User: The target is a DUF4376 domain-containing protein from Lactobacillales.

Target sequence: MKIYIELKKLKNTLDYRILAEKMWFPGMELSHVGNTETFQESYELSLKWDKFLDSEEWNKKNSEFDPENIAVEPIRNQTILCCETKHVNILTVDKRALFIMVSELAKEVDGLISEDDMENWITANDFEKKHQAILNLTFEEANNISLKEDSVLAVINEPWESEV

Starting nanobody, numbered sequentially: DVQLQESGGGLVQAGGSLRLSCAASGSTFFAFFMGWWRQAPGKEREFVARIFFDVDTSLADSVKGRFTISIDSAENTLALQMNRLKPEDTAVYYCFAGNWNEYWGQGTQVTVSS

Structure prediction before any mutation:
């Protein structure tokens, strides 16, 4: 899943650990690529909730899928941020996390958001209204939905996969 | 494509009751959670009630004890039972359904007069 943000500033003041804790929950087991400097100076970061280290329920499911990676990087000569997930079909807990990342970054950079490959652009406030049913979920609610979704998403092909 | 259609809205006196329904049209539909939001004139859309996996429910504090959310398994529809209605319950009520996609209904008007 890809969401784009207008980039008007080359730097930000966000702490990536605080951002990750907003995306999931305080004290979560986090894997990351990038650090404070790469994130604040160049908007390069990849975040992953290590759910198999944090959740006995996830450990017991024997999920076929690794924890989702949620990343941000600049594109178009540092005029656009691309926020993306590894998969198009993602768990609600990771969809909620992506929407929080996008909302927090768009507000930090005072940028518009595109969910349709940069064809249409909306404000961060309109993005939050559009996705309020997901963003209104607590982490626990989103995670409980995701434990059920995991079995269903395992049989849904990604766009690069052939299906009969 | 899945489309949600609300019904059962209307005009009712304060202290009265209404029952809203939400039906899904289209292919076989499956949702992990469903709910109701409402929008009063000049206000932001706000959460009213949601149901997870047909059993676990959550309600906004302003409607607890007056509203009940349920799934009608015979009709395969989401329902919102609204009792002891107040003028402040006047709003457009929207159905939501979530799976890997997000679906919103078109809304149904509820007007509570004194």

All structures and binding outcomes here are predictions from modelled interfaces, not measurements.

If the binder carries Phe32 to Trp and Glu102 to Leu, does predicted binding get stronger?

Model: No, it weakens greatly, and no reliable pose emerges. In the parent, CDR1's Phe32 rests against target Ile145, Lys148, Glu149 and Val152, where Trp may be too bulky. Leu cannot make the hydrogen bond from CDR3's Glu102 to target His131. Either edit could be responsible.

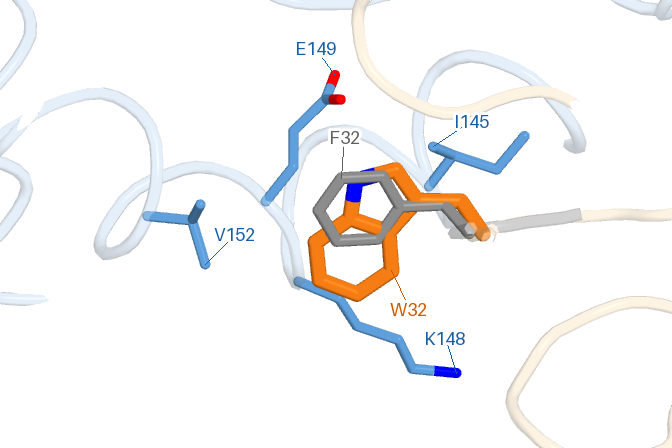
Phe32 to Trp, with the old side chain gray, the new one orange, and target Ile145, Lys148, Glu149 and Val152 blue. Each close-up shows one of several predicted models, with close polar atoms joined by dashes; only those that persist from model to model count as bonds in the text.

User: Which direction does predicted affinity move with Phe33 to Pro and Trp100 to Phe?

Model: Sharply downward, with no dependable pose. CDR1's Phe33 covers target Ile134, Leu137 and Ile145, a hydrophobic patch that Pro may fill poorly. CDR3's Trp100 touches target Val152 and Ile156, but its edit's effect cannot be separated.

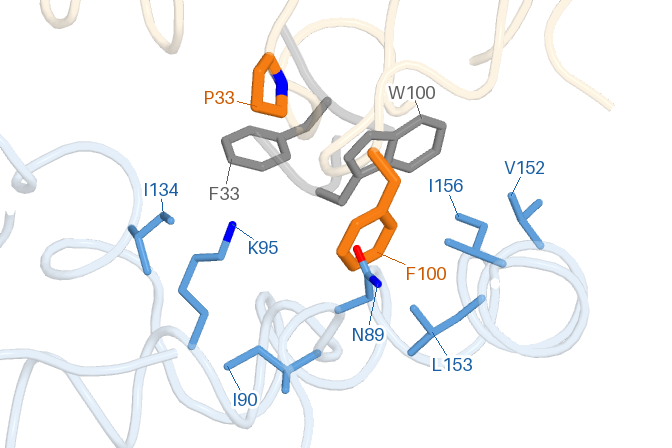
Trp100 to Phe and Phe33 to Pro, with target Lys95, Ile134, Val152 and Ile156.

User: Are Phe32 to Val and Arg50 to Leu predicted to be favourable or unfavourable?

Model: Unfavourable. Val32 keeps only target Glu149 among its neighbours. In CDR2, Leu50 touches target Ile145 but gives up Arg's salt bridge to Glu141. The pose shifts, and framework Glu44 loses its salt bridge to target Lys129.

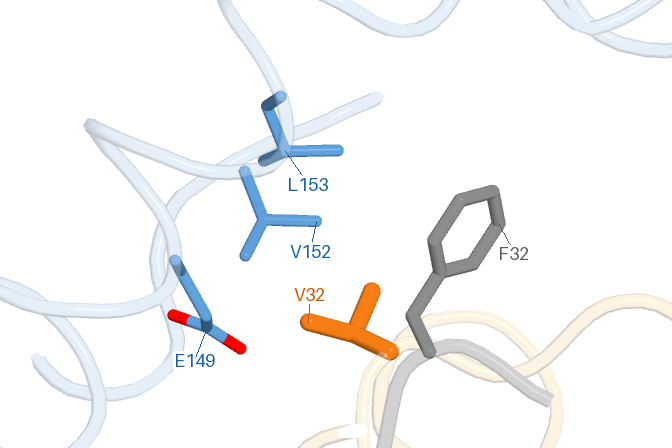
Phe32 to Val near target Glu149, Val152 and Leu153, with the parent laid onto the new pose.

User: Do Phe53 to Val and Trp100 to Phe make a weaker predicted binder?

Model: No, a stronger one, and this becomes the parent. CDR2's Val53 still touches target Lys148. Phe100 keeps the backbone hydrogen bond to target Lys95 and adds Glu149 and Leu153 to its packing against Val152 and Ile156. The smaller ring may fit better, though neither edit is isolated. Its presence here points to Pro33 as the earlier problem.

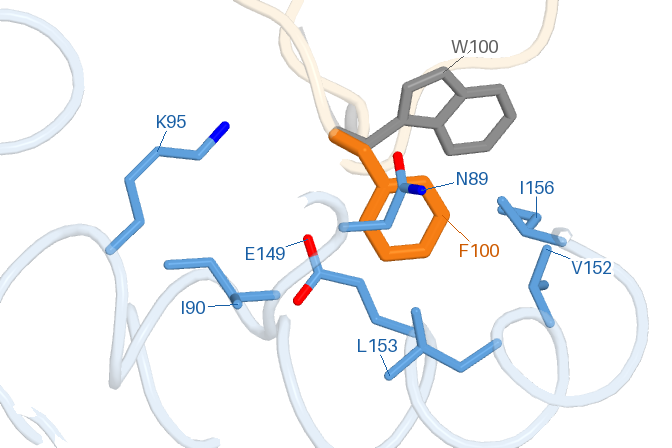
Trp100 to Phe, with target Lys95, Glu149, Val152, Leu153 and Ile156.

User: Can Val53 to Ile and Phe96 to Asp be regarded as beneficial?

Model: No, they are predicted to be highly detrimental, leaving the pose uncertain. Ile only adds a carbon beside target Lys148. Asp puts a charge where CDR3's Phe96 meets target Ala133, and burying it seems the likelier problem.

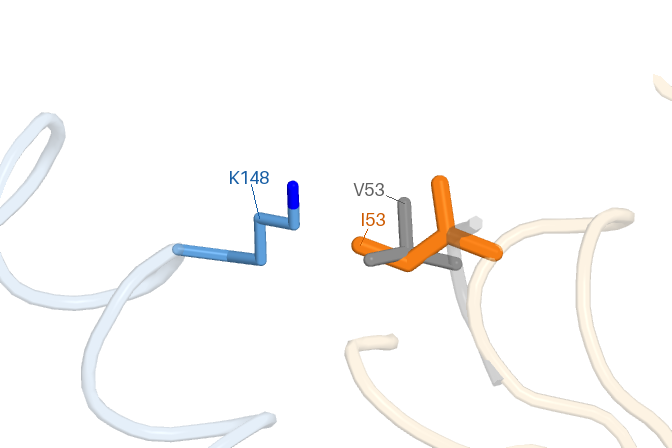
Val53 to Ile near target Lys148, with the variant laid onto the parent's pose.

User: Would a variant with Phe52 to Leu and Ser58 to Thr bind less well than the parent?

Model: No, it is predicted to bind better, and both CDR2 edits carry forward. Leu52 loses target Leu137 but keeps Glu141 and Ile145. Ser58 only grazes target Glu141, whereas Thr58 hydrogen-bonds to it, a plausible source of the gain. Binder Val55 also takes over packing against target Lys148 from Val53.

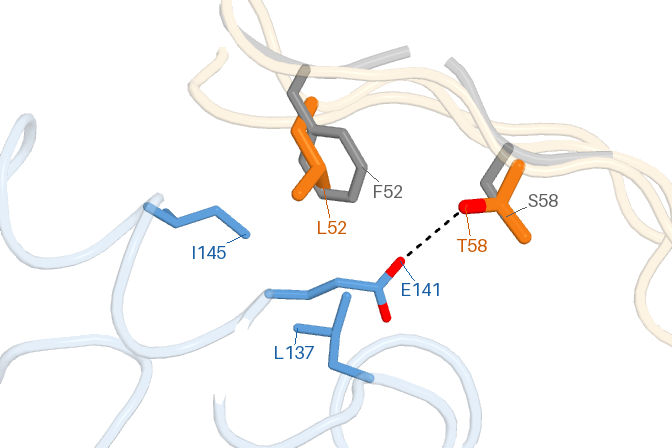
Phe52 to Leu and Ser58 to Thr, with target Leu137, Glu141 and Ile145.

User: With Phe33 to Pro and Asn99 to His, does modelled binding get stronger?

Model: No, it becomes far weaker, without a trustworthy pose. CDR3's Asn99 has no stable target contact to lose. Suspicion falls again on Pro33, which removes a ring from the hydrophobic patch and may distort CDR1.

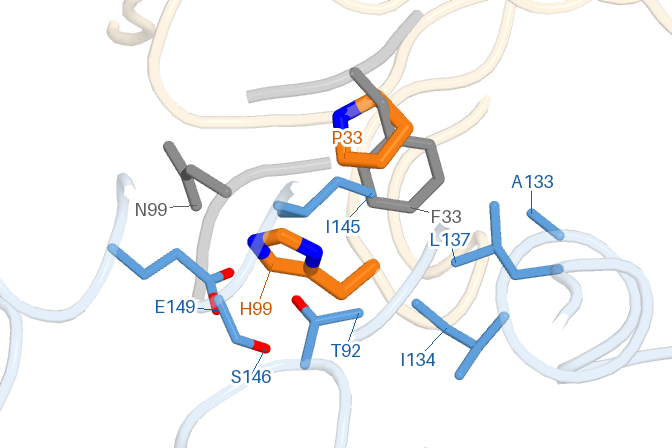
Asn99 to His and Phe33 to Pro near target Ile134, Leu137, Ile145 and Glu149, with the variant laid onto the parent's pose.

User: Where does predicted affinity move with Phe33 to Leu and Val55 to Tyr?

Model: Steeply downward. Leu33 only brushes target Ile134 and loses Leu137 and Ile145, suggesting that hydrophobicity alone is insufficient. Tyr55 finds no lasting contact, whereas Val55 sits against target Asn144 and Lys148. Binder Arg45 and Arg50 also lose hydrogen bonds to target Gln132 and Asn136, respectively.

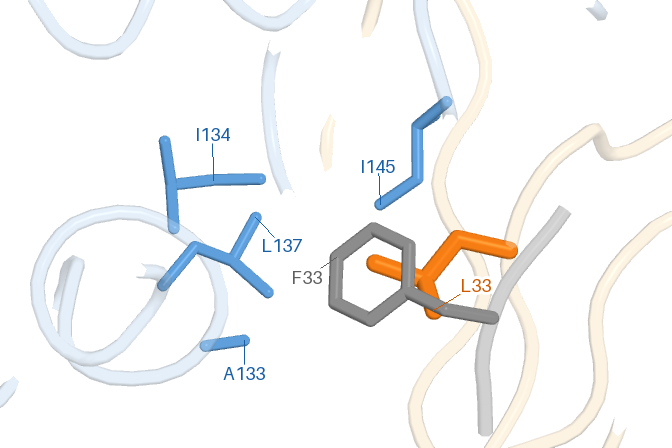
Phe33 to Leu, with target Ala133, Ile134, Leu137 and Ile145.

User: Are Asn99 to Ile and Phe100 to Asp favourable or unfavourable?

Model: Unfavourable, the predictions say. Ile99 merely grazes target Glu149. Asp100 keeps the backbone bond to target Lys95 but loses the packing against Glu149, Val152, Leu153 and Ile156. A short, charged side chain probably suits this largely nonpolar surface poorly.

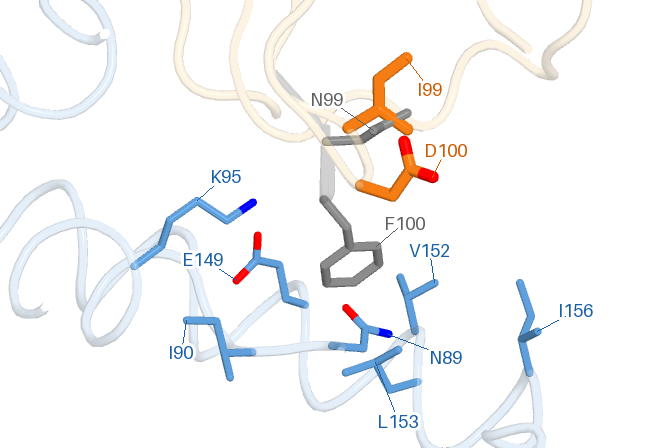
Phe100 to Asp and Asn99 to Ile, with target Lys95, Glu149, Val152, Leu153 and Ile156.

User: Do Leu52 to Phe and Val53 to Ala make a weaker predicted binder?

Model: Yes, much weaker. Phe52 touches target Glu141 and Ile145 just as Leu does, and position 53 skims Lys148 either way. Binder Val55 loses target Lys148, but the contacts hardly explain so large a drop.

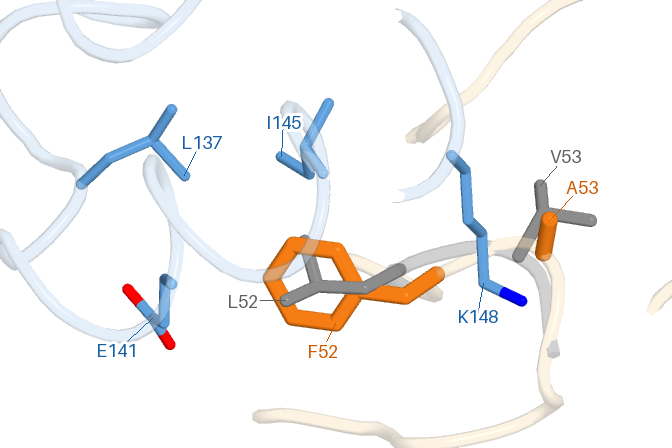
Leu52 to Phe and Val53 to Ala, with target Leu137, Glu141, Ile145 and Lys148.

User: Can Leu52 to Phe and Asn99 to Ser be considered beneficial?

Model: No, they are predicted to be detrimental. Phe52 regains target Leu137, and Ser99 adds a backbone hydrogen bond to target Lys95, so added contacts guarantee nothing. Both variants restoring Phe52 move binder Val55 off target Lys148, hinting that the ring rearranges CDR2.

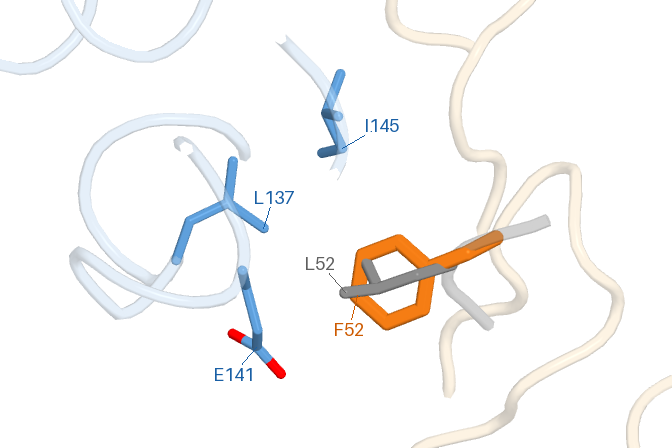
Leu52 to Phe, with target Leu137, Glu141 and Ile145.

User: Would a variant with Phe32 to Lys and Phe100 to Leu bind less well than the parent?

Model: Yes, far less well in the model. Lys32 retains only target Lys148, a like charge, losing Ile145, Glu149 and Val152. Leu100 keeps its backbone bond and touches target Leu153 and Ile156, but also loses Glu149 and Val152. Removing both rings probably leaves this helix poorly covered.

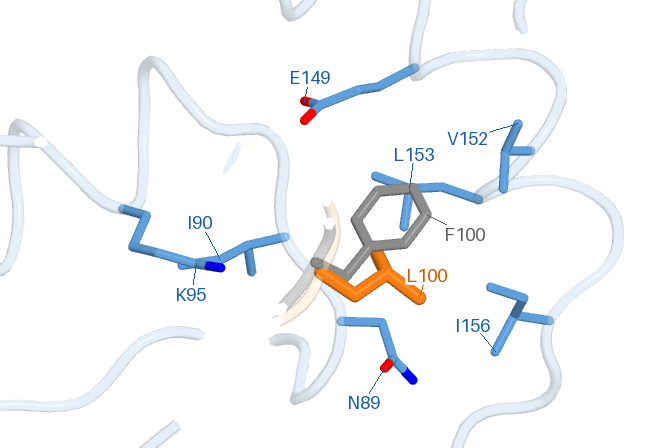
Phe100 to Leu, with target Lys95, Glu149, Val152, Leu153 and Ile156.

User: If the binder carries Val53 to Ala and Phe96 to Asn, does predicted binding strengthen?

Model: No, it weakens greatly, and the pose is unresolved. Val53 has little target contact to lose, while Asn96, like Asp, brings a polar group to target Ala133. That may be costly, but Ala53 also appears in another poor variant.

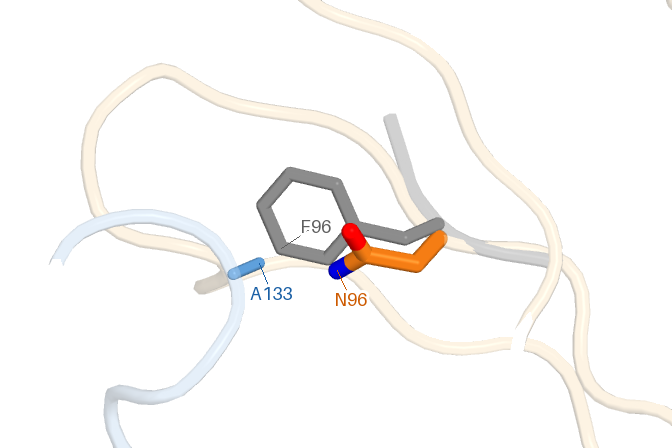
Phe96 to Asn near target Ala133, with the variant laid onto the parent's pose.

User: Which way does predicted affinity move with Leu52 to Ile and Phe96 to Met?

Model: Upward, making this the parent. Ile52 keeps target Glu141 and Ile145, and Met96 keeps Ala133, so nonpolar side chains appear sufficient without rings. Binder Glu102 trades its hydrogen bond to target His131 for a salt bridge to Lys95, while binder Phe33 loses target Ile134 and Leu137. Neither edit can take sole credit.

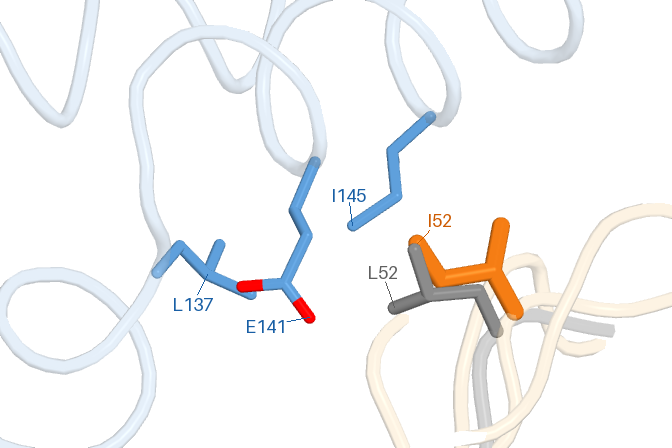
Leu52 to Ile, with target Leu137, Glu141 and Ile145.

User: Are Phe33 to Met and Ile52 to Leu favourable or unfavourable?

Model: Strongly unfavourable, by prediction. Met33 touches target Leu137 instead of Ile145, and Leu52 keeps only Glu141, so both let go of Ile145, which may explain the drop. Binder Glu102's salt bridge to target Lys95 also disappears.

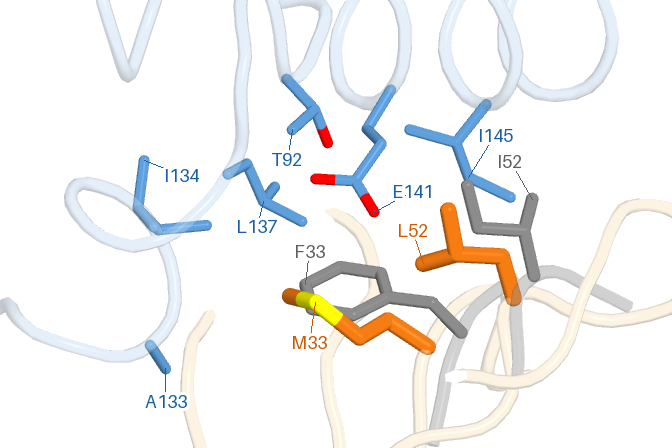
Phe33 to Met and Ile52 to Leu, with target Leu137, Glu141 and Ile145.

User: Which design is best overall, and what does this target want?

Model: The best carries Phe52 to Ile, Phe53 to Val, Ser58 to Thr, Phe96 to Met and Trp100 to Phe. It has a confidently modelled interface and is predicted to bind far better than the start.

Its sequence: DVQLQESGGGLVQAGGSLRLSCAASGSTFFAFFMGWWRQAPGKEREFVARIIVDVDTTLADSVKGRFTISIDSAENTLALQMNRLKPEDTAVYYCMAGNFNEYWGQGTQVTVSS

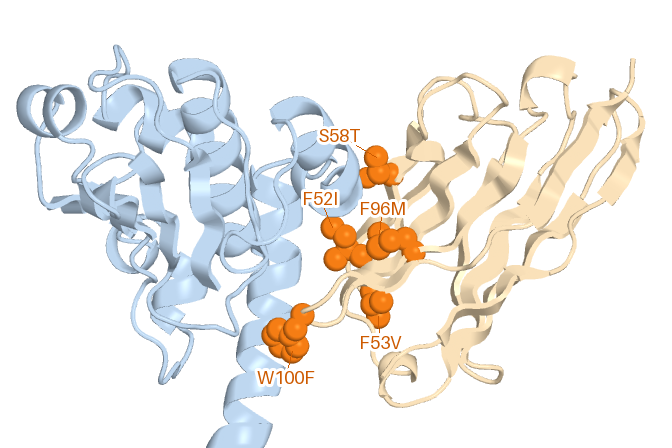
The whole final complex, target pale blue and binder pale orange, with side chains that differ from the start as orange spheres.

Although edits always come in pairs, the predictions favor Phe at binder positions 32, 33 and 100, covering the target helix from Ile145 to Leu153. They favor aliphatic Ile52 against target Ile145, Val at 53 and 55, and nonpolar Met96 against target Ala133, alongside framework Trp37 and Trp104.

The favored polar contacts link binder Arg50 and Thr58 to target Glu141, binder Glu44 and Arg45 to target Lys129 and Gln132 respectively, and binder Glu102 and the Phe100 backbone to target Lys95. The predictions argue against replacing Phe32, Phe33 or Arg50, restoring Phe52, shrinking Val53 to Ala, or placing Asp or Asn at 96 or Asp at 100.